A binder for this site on the lysozyme inhibitor LprI-like N-terminal domain-containing protein from Acetobacter faces two kinds of chemistry. Helices mix greasy side chains with charged and polar ones, while a loop of small residues offers mostly backbone. The binder here is an antibody Fv. All structures and binding effects described are computed estimates that only experiments could confirm.

Target sequence: MHLQQTVQNIQEKMPGSHLEQLQQMEKTWVLYKNSFCDAEYALYDGASGGPPAHFACLEALTRHHEDELKTTYGRYLD

Starting antibody: VH: EVQLVESGGGLVQPGGSLRLSCAASGYTISGALSNWVRQAPGKGLEWVGMIVDYLFYDRYNQKFKDRFTISVDKSKNTLYLQMNSLRAEDTAVYYCARFPLYRDDDEPEYWGQGTLVTVSS VL: DIQMTQSPSSLSASVGDRVTITCRASKTISNYLAWYQQKPGKAPKLLIYSASSLQSGVPSRFSGSGSGTDFTLTISSLQPEDFATYYCQQYNRTPYTFGQGTKVEIK

Folding the sequences together gives this model.
């Protein structure tokens, strides 16, 4: 899982005129992902598996997002 | 061997800014749970915040959210704490610490030696 | 935020004594509680994780118990190197919070 590198590689190759939309989308996605996994974790007060379950949520959403970027922006990755 | 070395502490005036550094060796800081913890002279420990850089995840003690920012420079394997609008009550020793991600086994924790920040006229 | 309250704030004891320190959380934290030892001028050292699990390299005279909101650190036979300040910390949810500390002093 290499989301930071994937985003950096896309930004380096894409036209500058589209860069602001990518950056805004990434910022919004980060806020959403962190809030979602915190909210899910809070439903259980730690009863569902504690920190491992919390970080599993973060990892799963991060991996999914990287896969979507590779699909959408693949032209800038090779 | 894992080491964490804080630097950047010193004397600063109220309202000022300071950036603390925590240079890590022996592991990749981006993949770890990195924390800042502070301790005012003669007082207890206070958690400032954390970052898990490869997951784009950070959280702060709300007391500091608008004034303090945690970041990682992967190329230098270094954790930072940017402190703005400093007040006398921010005077403390600041520690960086690497916690195991899940904290459910006996993986070692690593702490730096601490760096003193003094906020005084 | 979850407040952690330690008791007592300080205690005096002799080598060989059994020492008990308690920690209470303002909300349930299941077993996501750590105990730390700190000596003057040094960083904290982890003793106990998951409320009752002993960290590798920590002497077996240290033990932890409890779950939910009430937790206890016990030193079964106090040794000279155990005079220090002890902190509990919850890590069930952010912000992670420490108790105010318990100073263990020689009598």
């Amino acid at each position: 899982m290499h989301l930071q590198q994937t985003v950096q590689n896309i930004q380096e190759k894409m036209p500058g005129s589209h860069l602001e939309q990518l950056q805004q989308m990434e910022k919004t996605w980060v806020l959403y992902k962190n809030s979602f996994c915190d909210a899910e974790y809070a439903l259980y007060d730690g009863a569902s598996g504690g920190p491992p379950a919390h970080f599993a949520c973060l990892e799963a959403l991060t991996r999914h997002h990287e896969d979507e970027l590779k699909t959408t922006y693949g032209r800038y990755l090779d | 061997e894992v080491q964490l070395v804080e630097s950047g502490g010193g004397l600063v005036q109220p309202g000022g800014s300071l950036r603390l550094s925590c240079a890590a060796s022996g592991y990749t800081i981006s993949g770890a749970l990195s924390n800042w913890v502070r301790q005012a002279p003669g007082k207890g420990l206070e958690w400032v915040g954390m970052i898990v850089d490869y997951l784009f995840y950070d959280r702060y003690n709300q007391k500091f959210k608008d004034r303090f920012t945690i970041s990682v420079d992967k190329s230098k394997n270094t954790l930072y704490l940017q402190m703005n609008s400093l007040r006398a009550e921010d005077t403390a020793v600041y520690y960086c610490a690497r916690f195991p991600l899940y904290r459910d086994d006996d993986e070692p924790e690593y702490w730096g030696q601490g760096t003193l920040v003094t906020v005084s006229s | 935020d979850i407040q952690m309250t330690q008791s007592p704030s300080s205690l005096s004891a002799s080598v060989g004594d059994r020492v008990t320190i308690t920690c209470r959380a303002s909300k349930t934290i299941s077993n996501y509680l750590a105990w730390y030892q700190q000596k003057p001028g040094k960083a904290p050292k982890l003793l106990i994780y998951s409320a009752s699990s002993l960290q590798s390299g920590v002497p077996s005279r240290f033990s932890g118990s409890g779950s939910g909101t009430d937790f206890t650190l016990t030193i079964s036979s106090l040794q000279p190197e155990d005079f220090a300040t002890y902190y509990c910390q919850q890590y069930n949810r952010t912000p992670y919070t420490f108790g105010q500390g318990t100073k263990v002093e020689i009598k």

Numbering is sequential along each chain, and residues without a heavy-chain or light-chain label belong to the target. Each design is built on and compared with the reference, the best design so far. Its mutations carry forward only if it becomes the new reference.

Heavy-chain Tyr57, in CDR-H2, lies against Asn34, His54 and Leu58 and hydrogen-bonds to Asp38. Light-chain Tyr32, in CDR-L1, meets Pro51 and the Gly49 backbone. What follows from heavy-chain Y57V with light-chain Y32H?

Result: A large predicted loss, with no reliable placement of the antibody. Valine probably cannot replace the ring and hydroxyl, though either mutation could be responsible.

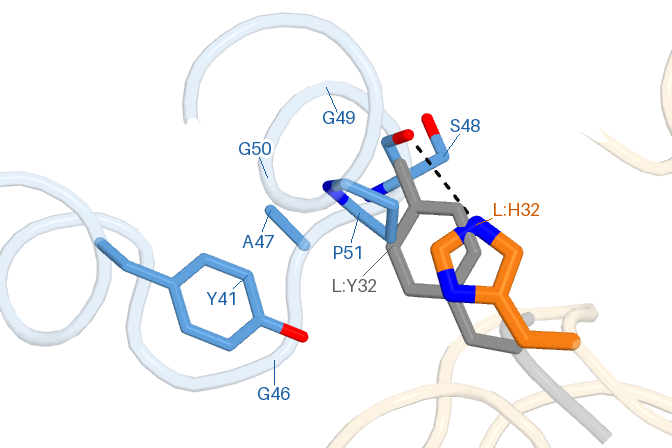
Light-chain Y32H is shown near Gly49 and Pro51, with the old side chain gray, the new one orange and target residues blue. Here and below, any dashes link polar atoms that lie close in one sampled model; a bond that most other predictions lack is treated as absent in the text.

Light-chain Ser30 (CDR-L1) grazes Gly46, and light-chain Tyr91 (CDR-L3) grazes Pro51. How do light-chain S30I and Y91G fare?

Result: The modelled interface deteriorates sharply. Isoleucine covers Gly46, Ala47 and Ser48, but glycine makes no lasting contact, and light-chain Tyr32 loses its bond to Gly49. The removed ring may support the antibody's own loops.

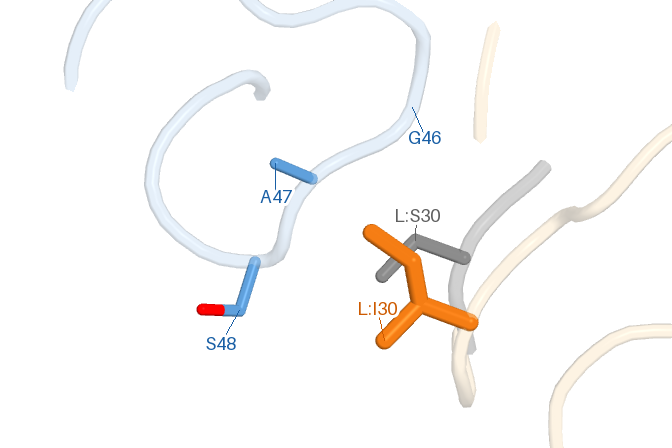
Light-chain S30I is shown beside Gly46, Ala47 and Ser48.

Heavy-chain Tyr102 (CDR-H3) rests on Pro52 and Phe55, light-chain Tyr32 meets Gly49 and Pro51, and light-chain Asn92 (CDR-L3) bonds to Tyr41 and touches Gly46. What does heavy-chain Y102G do alongside light-chain Y32F and N92Y?

Result: The combination is predicted to be neutral, so the reference stands. Light-chain Tyr92 spreads across the target loop and bonds to its backbone, and phenylalanine keeps Pro51, but glycine gives up Phe55. Gains and losses may cancel.

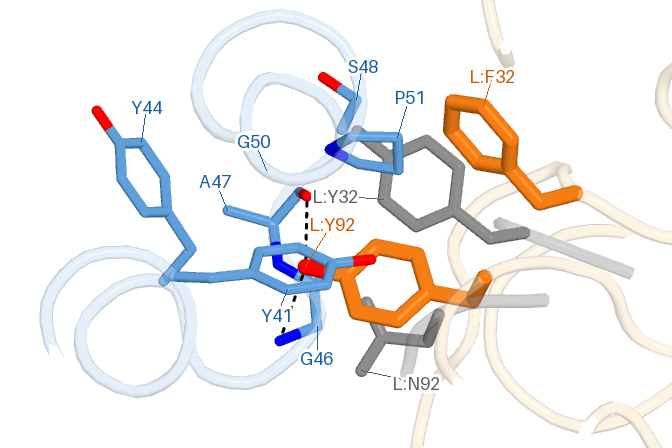
Light-chain N92Y and Y32F appear with Tyr41, Gly46, Ala47 and Pro51.

In CDR-H2, heavy-chain Asp53 hydrogen-bonds to Gln4, while heavy-chain Tyr54 touches Met1 and bonds to Glu59. What if heavy-chain D53Q and Y54W accompany light-chain Y32F, beside Gly49 and Pro51?

Result: A predicted loss. Phenylalanine keeps Pro51, but glutamine only brushes Gln4, and tryptophan leans on Glu59 without bonding to it. The missing heavy-chain hydrogen bonds are a plausible cause.

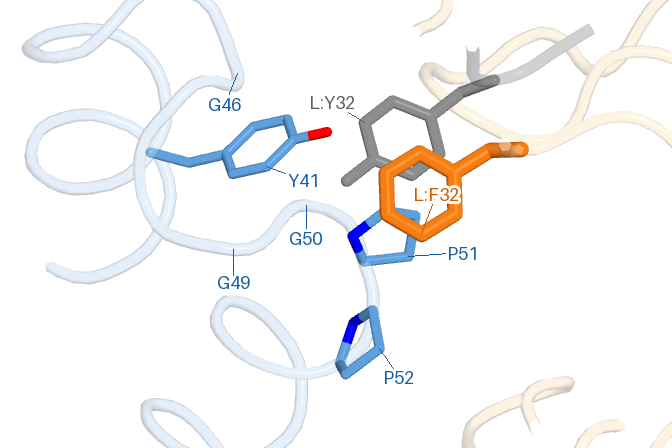
Light-chain Y32F is shown with Gly50, Pro51 and Pro52.

Heavy-chain Y54H replaces the tyrosine at Met1 and Glu59, and light-chain Y32T the one at Gly49 and Pro51. How does this pair compare?

Result: It is predicted to be deleterious. Histidine keeps Met1 but loses the Glu59 bond, and threonine has no stable contact. Both may be too short.

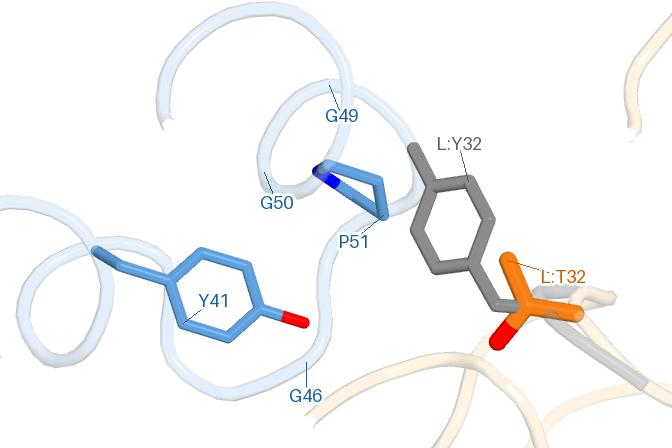
Light-chain Y32T appears near Gly49 and Pro51.

Heavy-chain Phe56 (CDR-H2) sits against Leu3, Gln4 and Val30, and light-chain Asn92 contacts Tyr41 and Gly46. What comes of heavy-chain F56Y with light-chain N92Y?

Result: The modelled interface improves, making this the reference. Heavy-chain Tyr56 keeps the same packing partners. Light-chain Tyr92 lies across Tyr41, Gly46, Ala47 and Pro51 and hydrogen-bonds to the Gly46 and Ala47 backbone. Small residues let a ring approach their backbone closely, which may explain the gain, although neither mutation is tested alone.

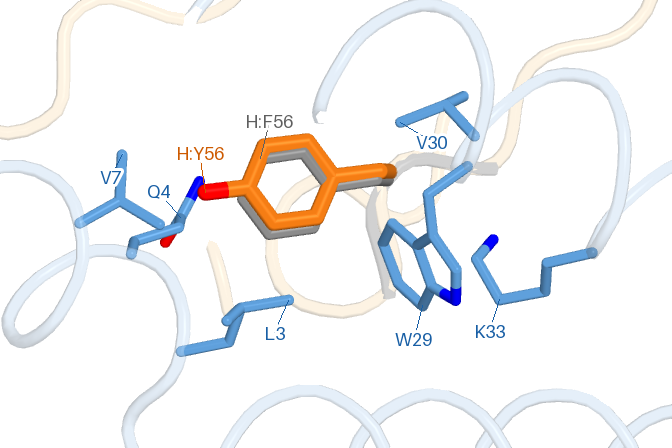
Heavy-chain F56Y is shown with Leu3, Gln4 and Val30.

Heavy-chain Leu55 (CDR-H2) nestles against Leu58 and Glu59, heavy-chain Tyr56 against Leu3, Gln4 and Val30, and light-chain Arg93 (CDR-L3) against Tyr41. What happens with heavy-chain L55Y and Y56Q plus light-chain R93I?

Result: The set is predicted to be strongly deleterious, and no dependable binding arrangement emerges. Changing adjacent CDR-H2 residues may disturb the loop's fit, but there are no contacts to confirm this.

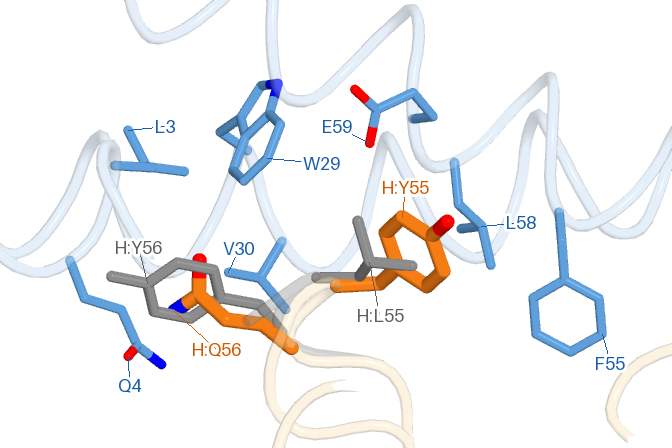
Heavy-chain Y56Q and L55Y appear with Val30, Leu58 and Glu59.

Heavy-chain Asp53 bonds to Gln4, light-chain Ser30 now touches Ser48, and light-chain Arg93 meets Tyr41. What is the effect of heavy-chain D53T with light-chain S30T and R93H?

Result: The modelled interface deteriorates. The light-chain replacements keep their partners, but heavy-chain Thr53 hardly reaches Gln4, which also loses a bond from heavy-chain Ser30. That uncompensated loss may be the cause.

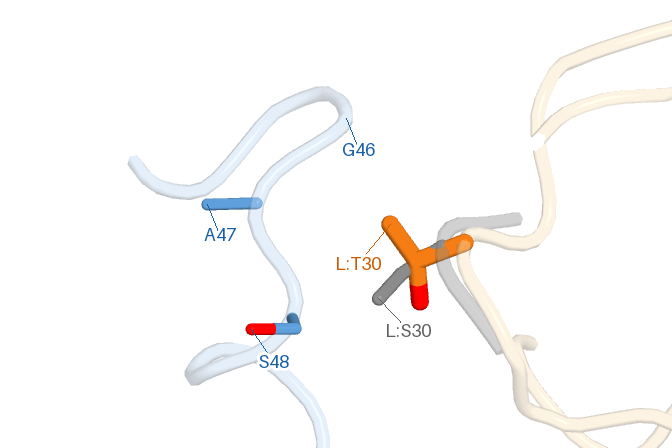
Light-chain S30T is shown beside Ala47 and Ser48.

Heavy-chain L55W enlarges the residue at Leu58 and Glu59, while heavy-chain Y56V shrinks the one at Leu3, Gln4 and Val30. How does the trade turn out?

Result: A predicted loss. Tryptophan adds Phe55 contact and a Glu59 bond, but valine misses Leu3, and Gln4 loses bonds from heavy-chain Ser30 and heavy-chain Lys74, a framework residue. The bulky indole may shift the loop.

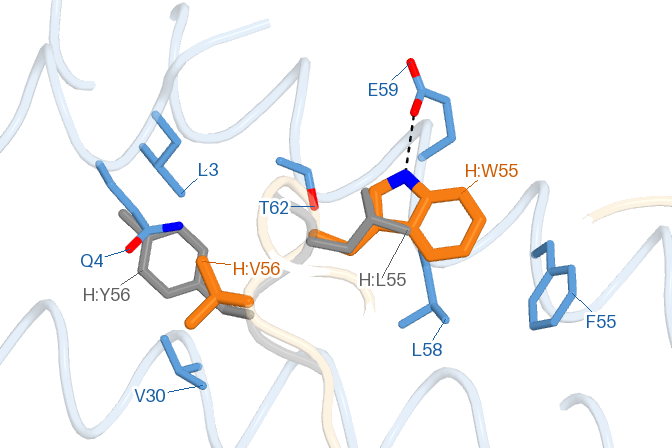
Heavy-chain Y56V and L55W appear with Val30, Phe55 and Glu59.

What about heavy-chain L55F and Y56E, replacing the same leucine at Leu58 and tyrosine at Val30?

Result: The predicted loss is large, and the antibody's position becomes uncertain. A carboxylate would plausibly be costly to bury beside Leu3 and Val30, and phenylalanine may crowd its neighbours.

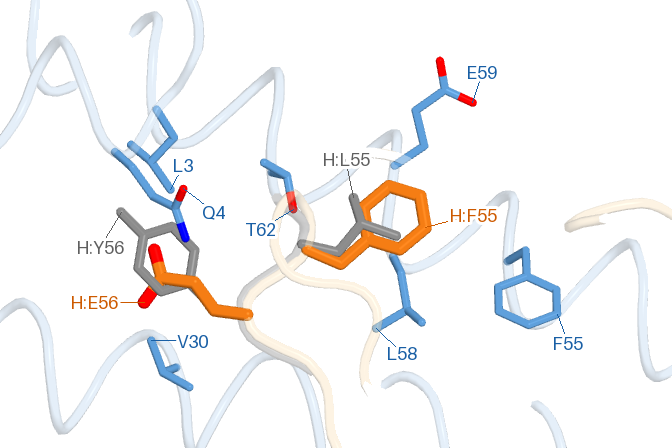
Heavy-chain L55F and Y56E are shown with Leu3, Val30 and Leu58.

Heavy-chain L55Y and light-chain R93Y put tyrosines where leucine meets Leu58 and Glu59 and arginine meets Tyr41. How does the interface respond?

Result: The modelled interface deteriorates. Light-chain Tyr93 trades Tyr41 for a bond to the Gly46 backbone. Heavy-chain Tyr55 gains Phe55 and bonds to Glu59, but heavy-chain Tyr54 loses its own Glu59 bond, suggesting that the larger ring displaces existing interactions.

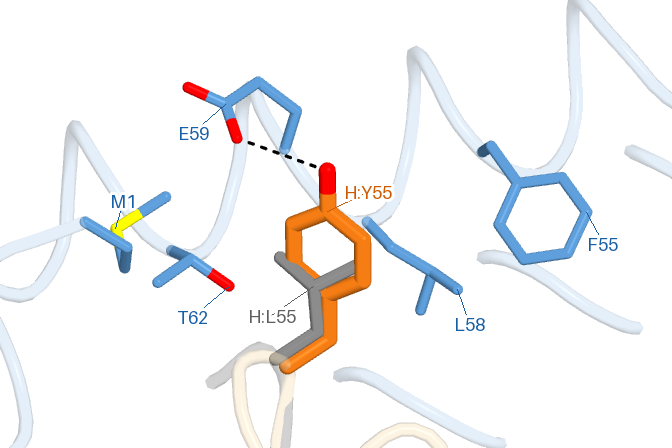
Heavy-chain L55Y appears with Phe55, Leu58 and Glu59.

Heavy-chain Tyr56 covers Leu3, Gln4 and Val30, and heavy-chain Tyr57 bonds to Asp38. What do heavy-chain Y56D and Y57F bring?

Result: They are predicted to be deleterious. Aspartate bonds to Gln4 but leaves Leu3, while phenylalanine keeps His54 and Leu58 but cannot bond to Asp38. Both the missing hydroxyl and the charge beside Val30 may contribute.

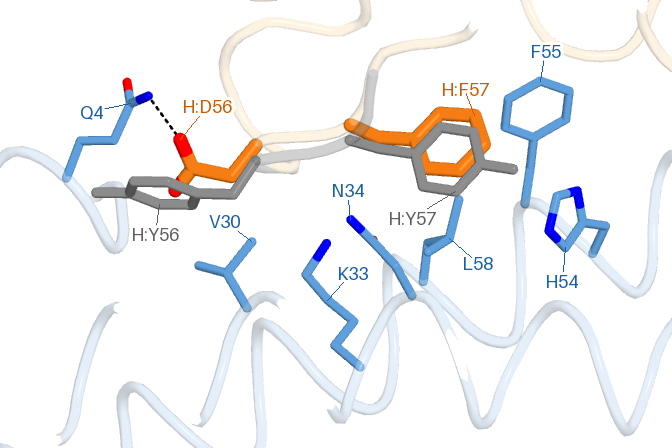
Heavy-chain Y56D and Y57F are shown with Gln4, Val30, His54 and Leu58.

Heavy-chain D53N neutralizes the aspartate bonded to Gln4, and heavy-chain Y57R replaces the tyrosine bonded to Asp38 with a cation. What is the outcome?

Result: A large predicted loss, leaving no trustworthy model of the complex. Arginine could in principle pair with Asp38, but it probably fits poorly in the ring's place against His54 and Leu58. The asparagine's share is unknown.

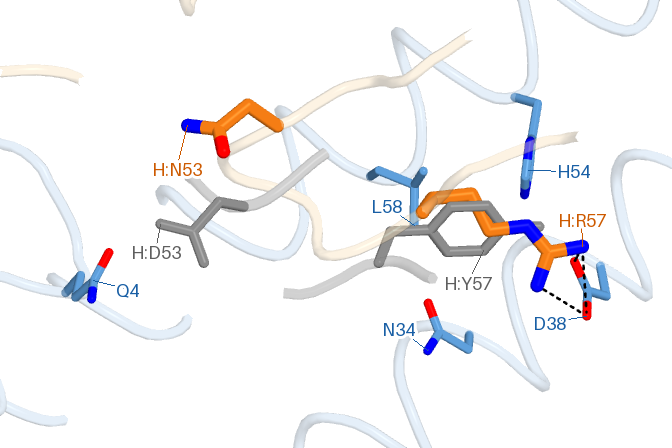
Heavy-chain Y57R and D53N appear with Gln4, Asp38 and His54.

Heavy-chain Tyr56 contacts Leu3, Gln4 and Val30, heavy-chain Leu101 (CDR-H3) touches Phe55, and light-chain Tyr32 now meets Ser48 and Pro51. How do heavy-chain Y56V and L101D fare with light-chain Y32F?

Result: A predicted gain, and all three enter the reference. Valine keeps Gln4 and Val30, its backbone bonding to Lys33 and Asn34, and phenylalanine keeps Ser48 and Pro51. Aspartate has no persistent partner. Heavy-chain Tyr57 adds packing against Asp38 and heavy-chain Tyr102 against Pro51, so the loops may settle better, but the contacts do not clearly explain the gain.

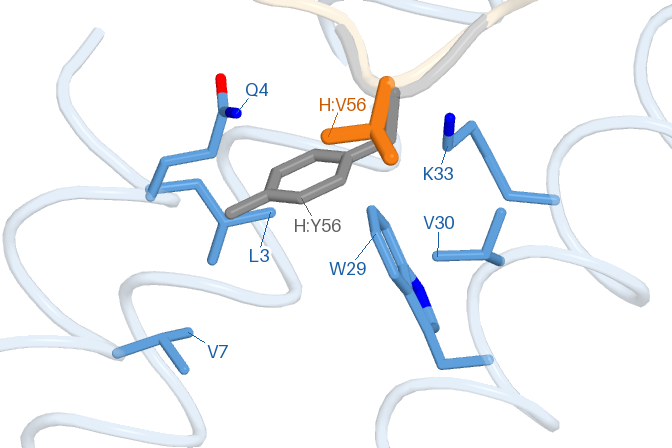
Heavy-chain Y56V is shown with Gln4, Val30 and Lys33.

Light-chain Ser30 touches Ser48, light-chain Phe32 meets Ser48 and Pro51, and light-chain Tyr92 spans the target loop. What follows from light-chain S30Q, F32Y and Y92E?

Result: The design is predicted to be deleterious. Glutamine adds bonds to the loop backbone, but tyrosine loses Ser48 and glutamate abandons Gly46 and Ala47. The new bonds apparently cannot make up for the lost ring.

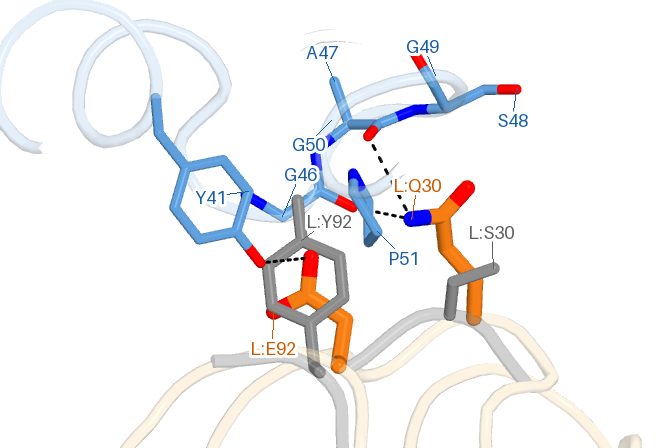
Light-chain Y92E and S30Q appear with Tyr41, Gly46, Ala47 and Ser48.

In this reference, heavy-chain Asp53 only skims Gln4, while light-chain Arg93 still lies on Tyr41. What do heavy-chain D53Y and light-chain R93Y do?

Result: The pair is predicted to be beneficial and joins the reference. Heavy-chain Tyr53 rests against Gln4 and bonds to it through its own backbone. Light-chain Tyr93 bonds to the Gly46 backbone, as does the backbone of light-chain Ser30. Either region, or both, may supply the gain.

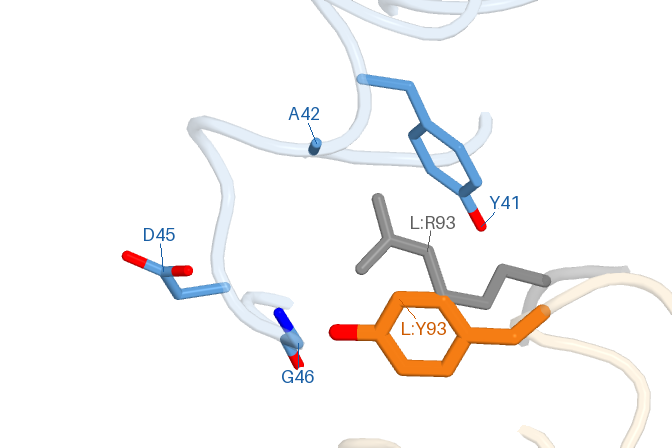
Light-chain R93Y is shown with Tyr41, Asp45 and Gly46.

Heavy-chain Val56 touches Gln4 and Val30, and heavy-chain Tyr102 covers Pro51, Pro52 and Phe55. How do heavy-chain V56F and Y102G compare?

Result: The modelled interface deteriorates. Phenylalanine reaches Leu3 and Trp29, but glycine leaves Phe55 and scarcely meets the prolines. Uncovering this nonpolar patch probably costs more than the new ring returns.

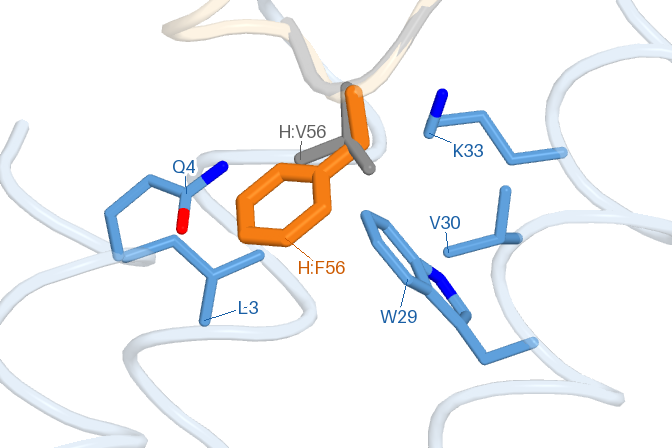
Heavy-chain V56F appears with Leu3, Trp29 and Val30.

Heavy-chain Tyr53 lies against Gln4, and light-chain Thr28 (CDR-L1) against Gly46. What happens with heavy-chain Y53M and light-chain T28K?

Result: A predicted loss. Methionine touches Gln4 without the backbone bond, and lysine only grazes Asp45 and Gly46. These flexible side chains may sit less snugly.

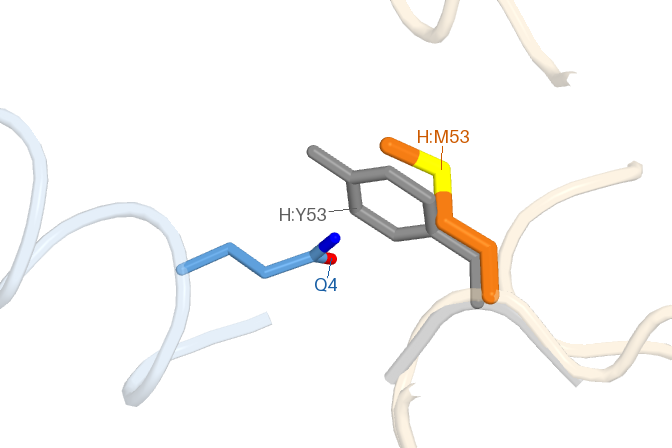
Heavy-chain Y53M is shown beside Gln4.

The best design overall carries heavy-chain D53Y, F56V and L101D with light-chain Y32F, N92Y and R93Y. It shows a large predicted gain over the start, and its interface is modelled with confidence.

Final antibody: VH: EVQLVESGGGLVQPGGSLRLSCAASGYTISGALSNWVRQAPGKGLEWVGMIVYYLVYDRYNQKFKDRFTISVDKSKNTLYLQMNSLRAEDTAVYYCARFPDYRDDDEPEYWGQGTLVTVSS VL: DIQMTQSPSSLSASVGDRVTITCRASKTISNFLAWYQQKPGKAPKLLIYSASSLQSGVPSRFSGSGSGTDFTLTISSLQPEDFATYYCQQYYYTPYTFGQGTKVEIK

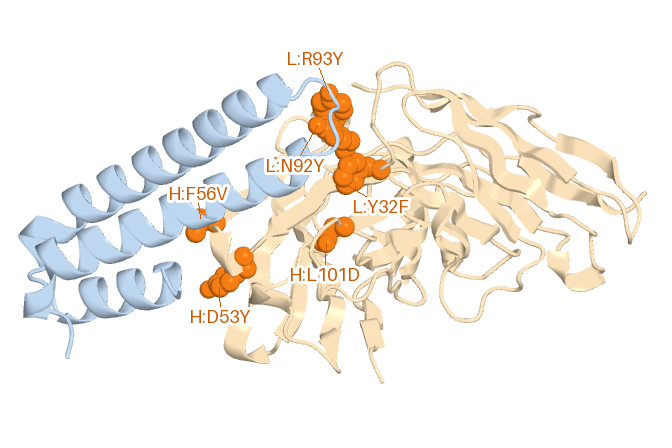
The whole final complex is shown with the target pale blue, the binder pale orange and side chains that differ from the start as orange spheres.

Against the helices, the predictions favor a CDR-H2 whose tyrosines combine packing with hydrogen bonding: heavy-chain Tyr53 at Gln4, heavy-chain Tyr54 at Met1 and Glu59, and heavy-chain Tyr57 at Asp38, where heavy-chain Arg59 adds a salt bridge. They favor leucine at heavy-chain position 55, with valine or an aromatic ring next door facing Val30, and heavy-chain Tyr102 over the prolines and Phe55. Along the target loop, they favor tyrosines at light-chain positions 92 and 93 to reach the exposed backbone, and a six-membered ring at light-chain position 32 beside Pro51.

The predictions argue against aromatic bulk at heavy-chain position 55, acids or glutamine at heavy-chain position 56, replacing heavy-chain Tyr57, and cutting interface tyrosines down to glycine. Because every design changes several residues, each single-position preference remains an inference.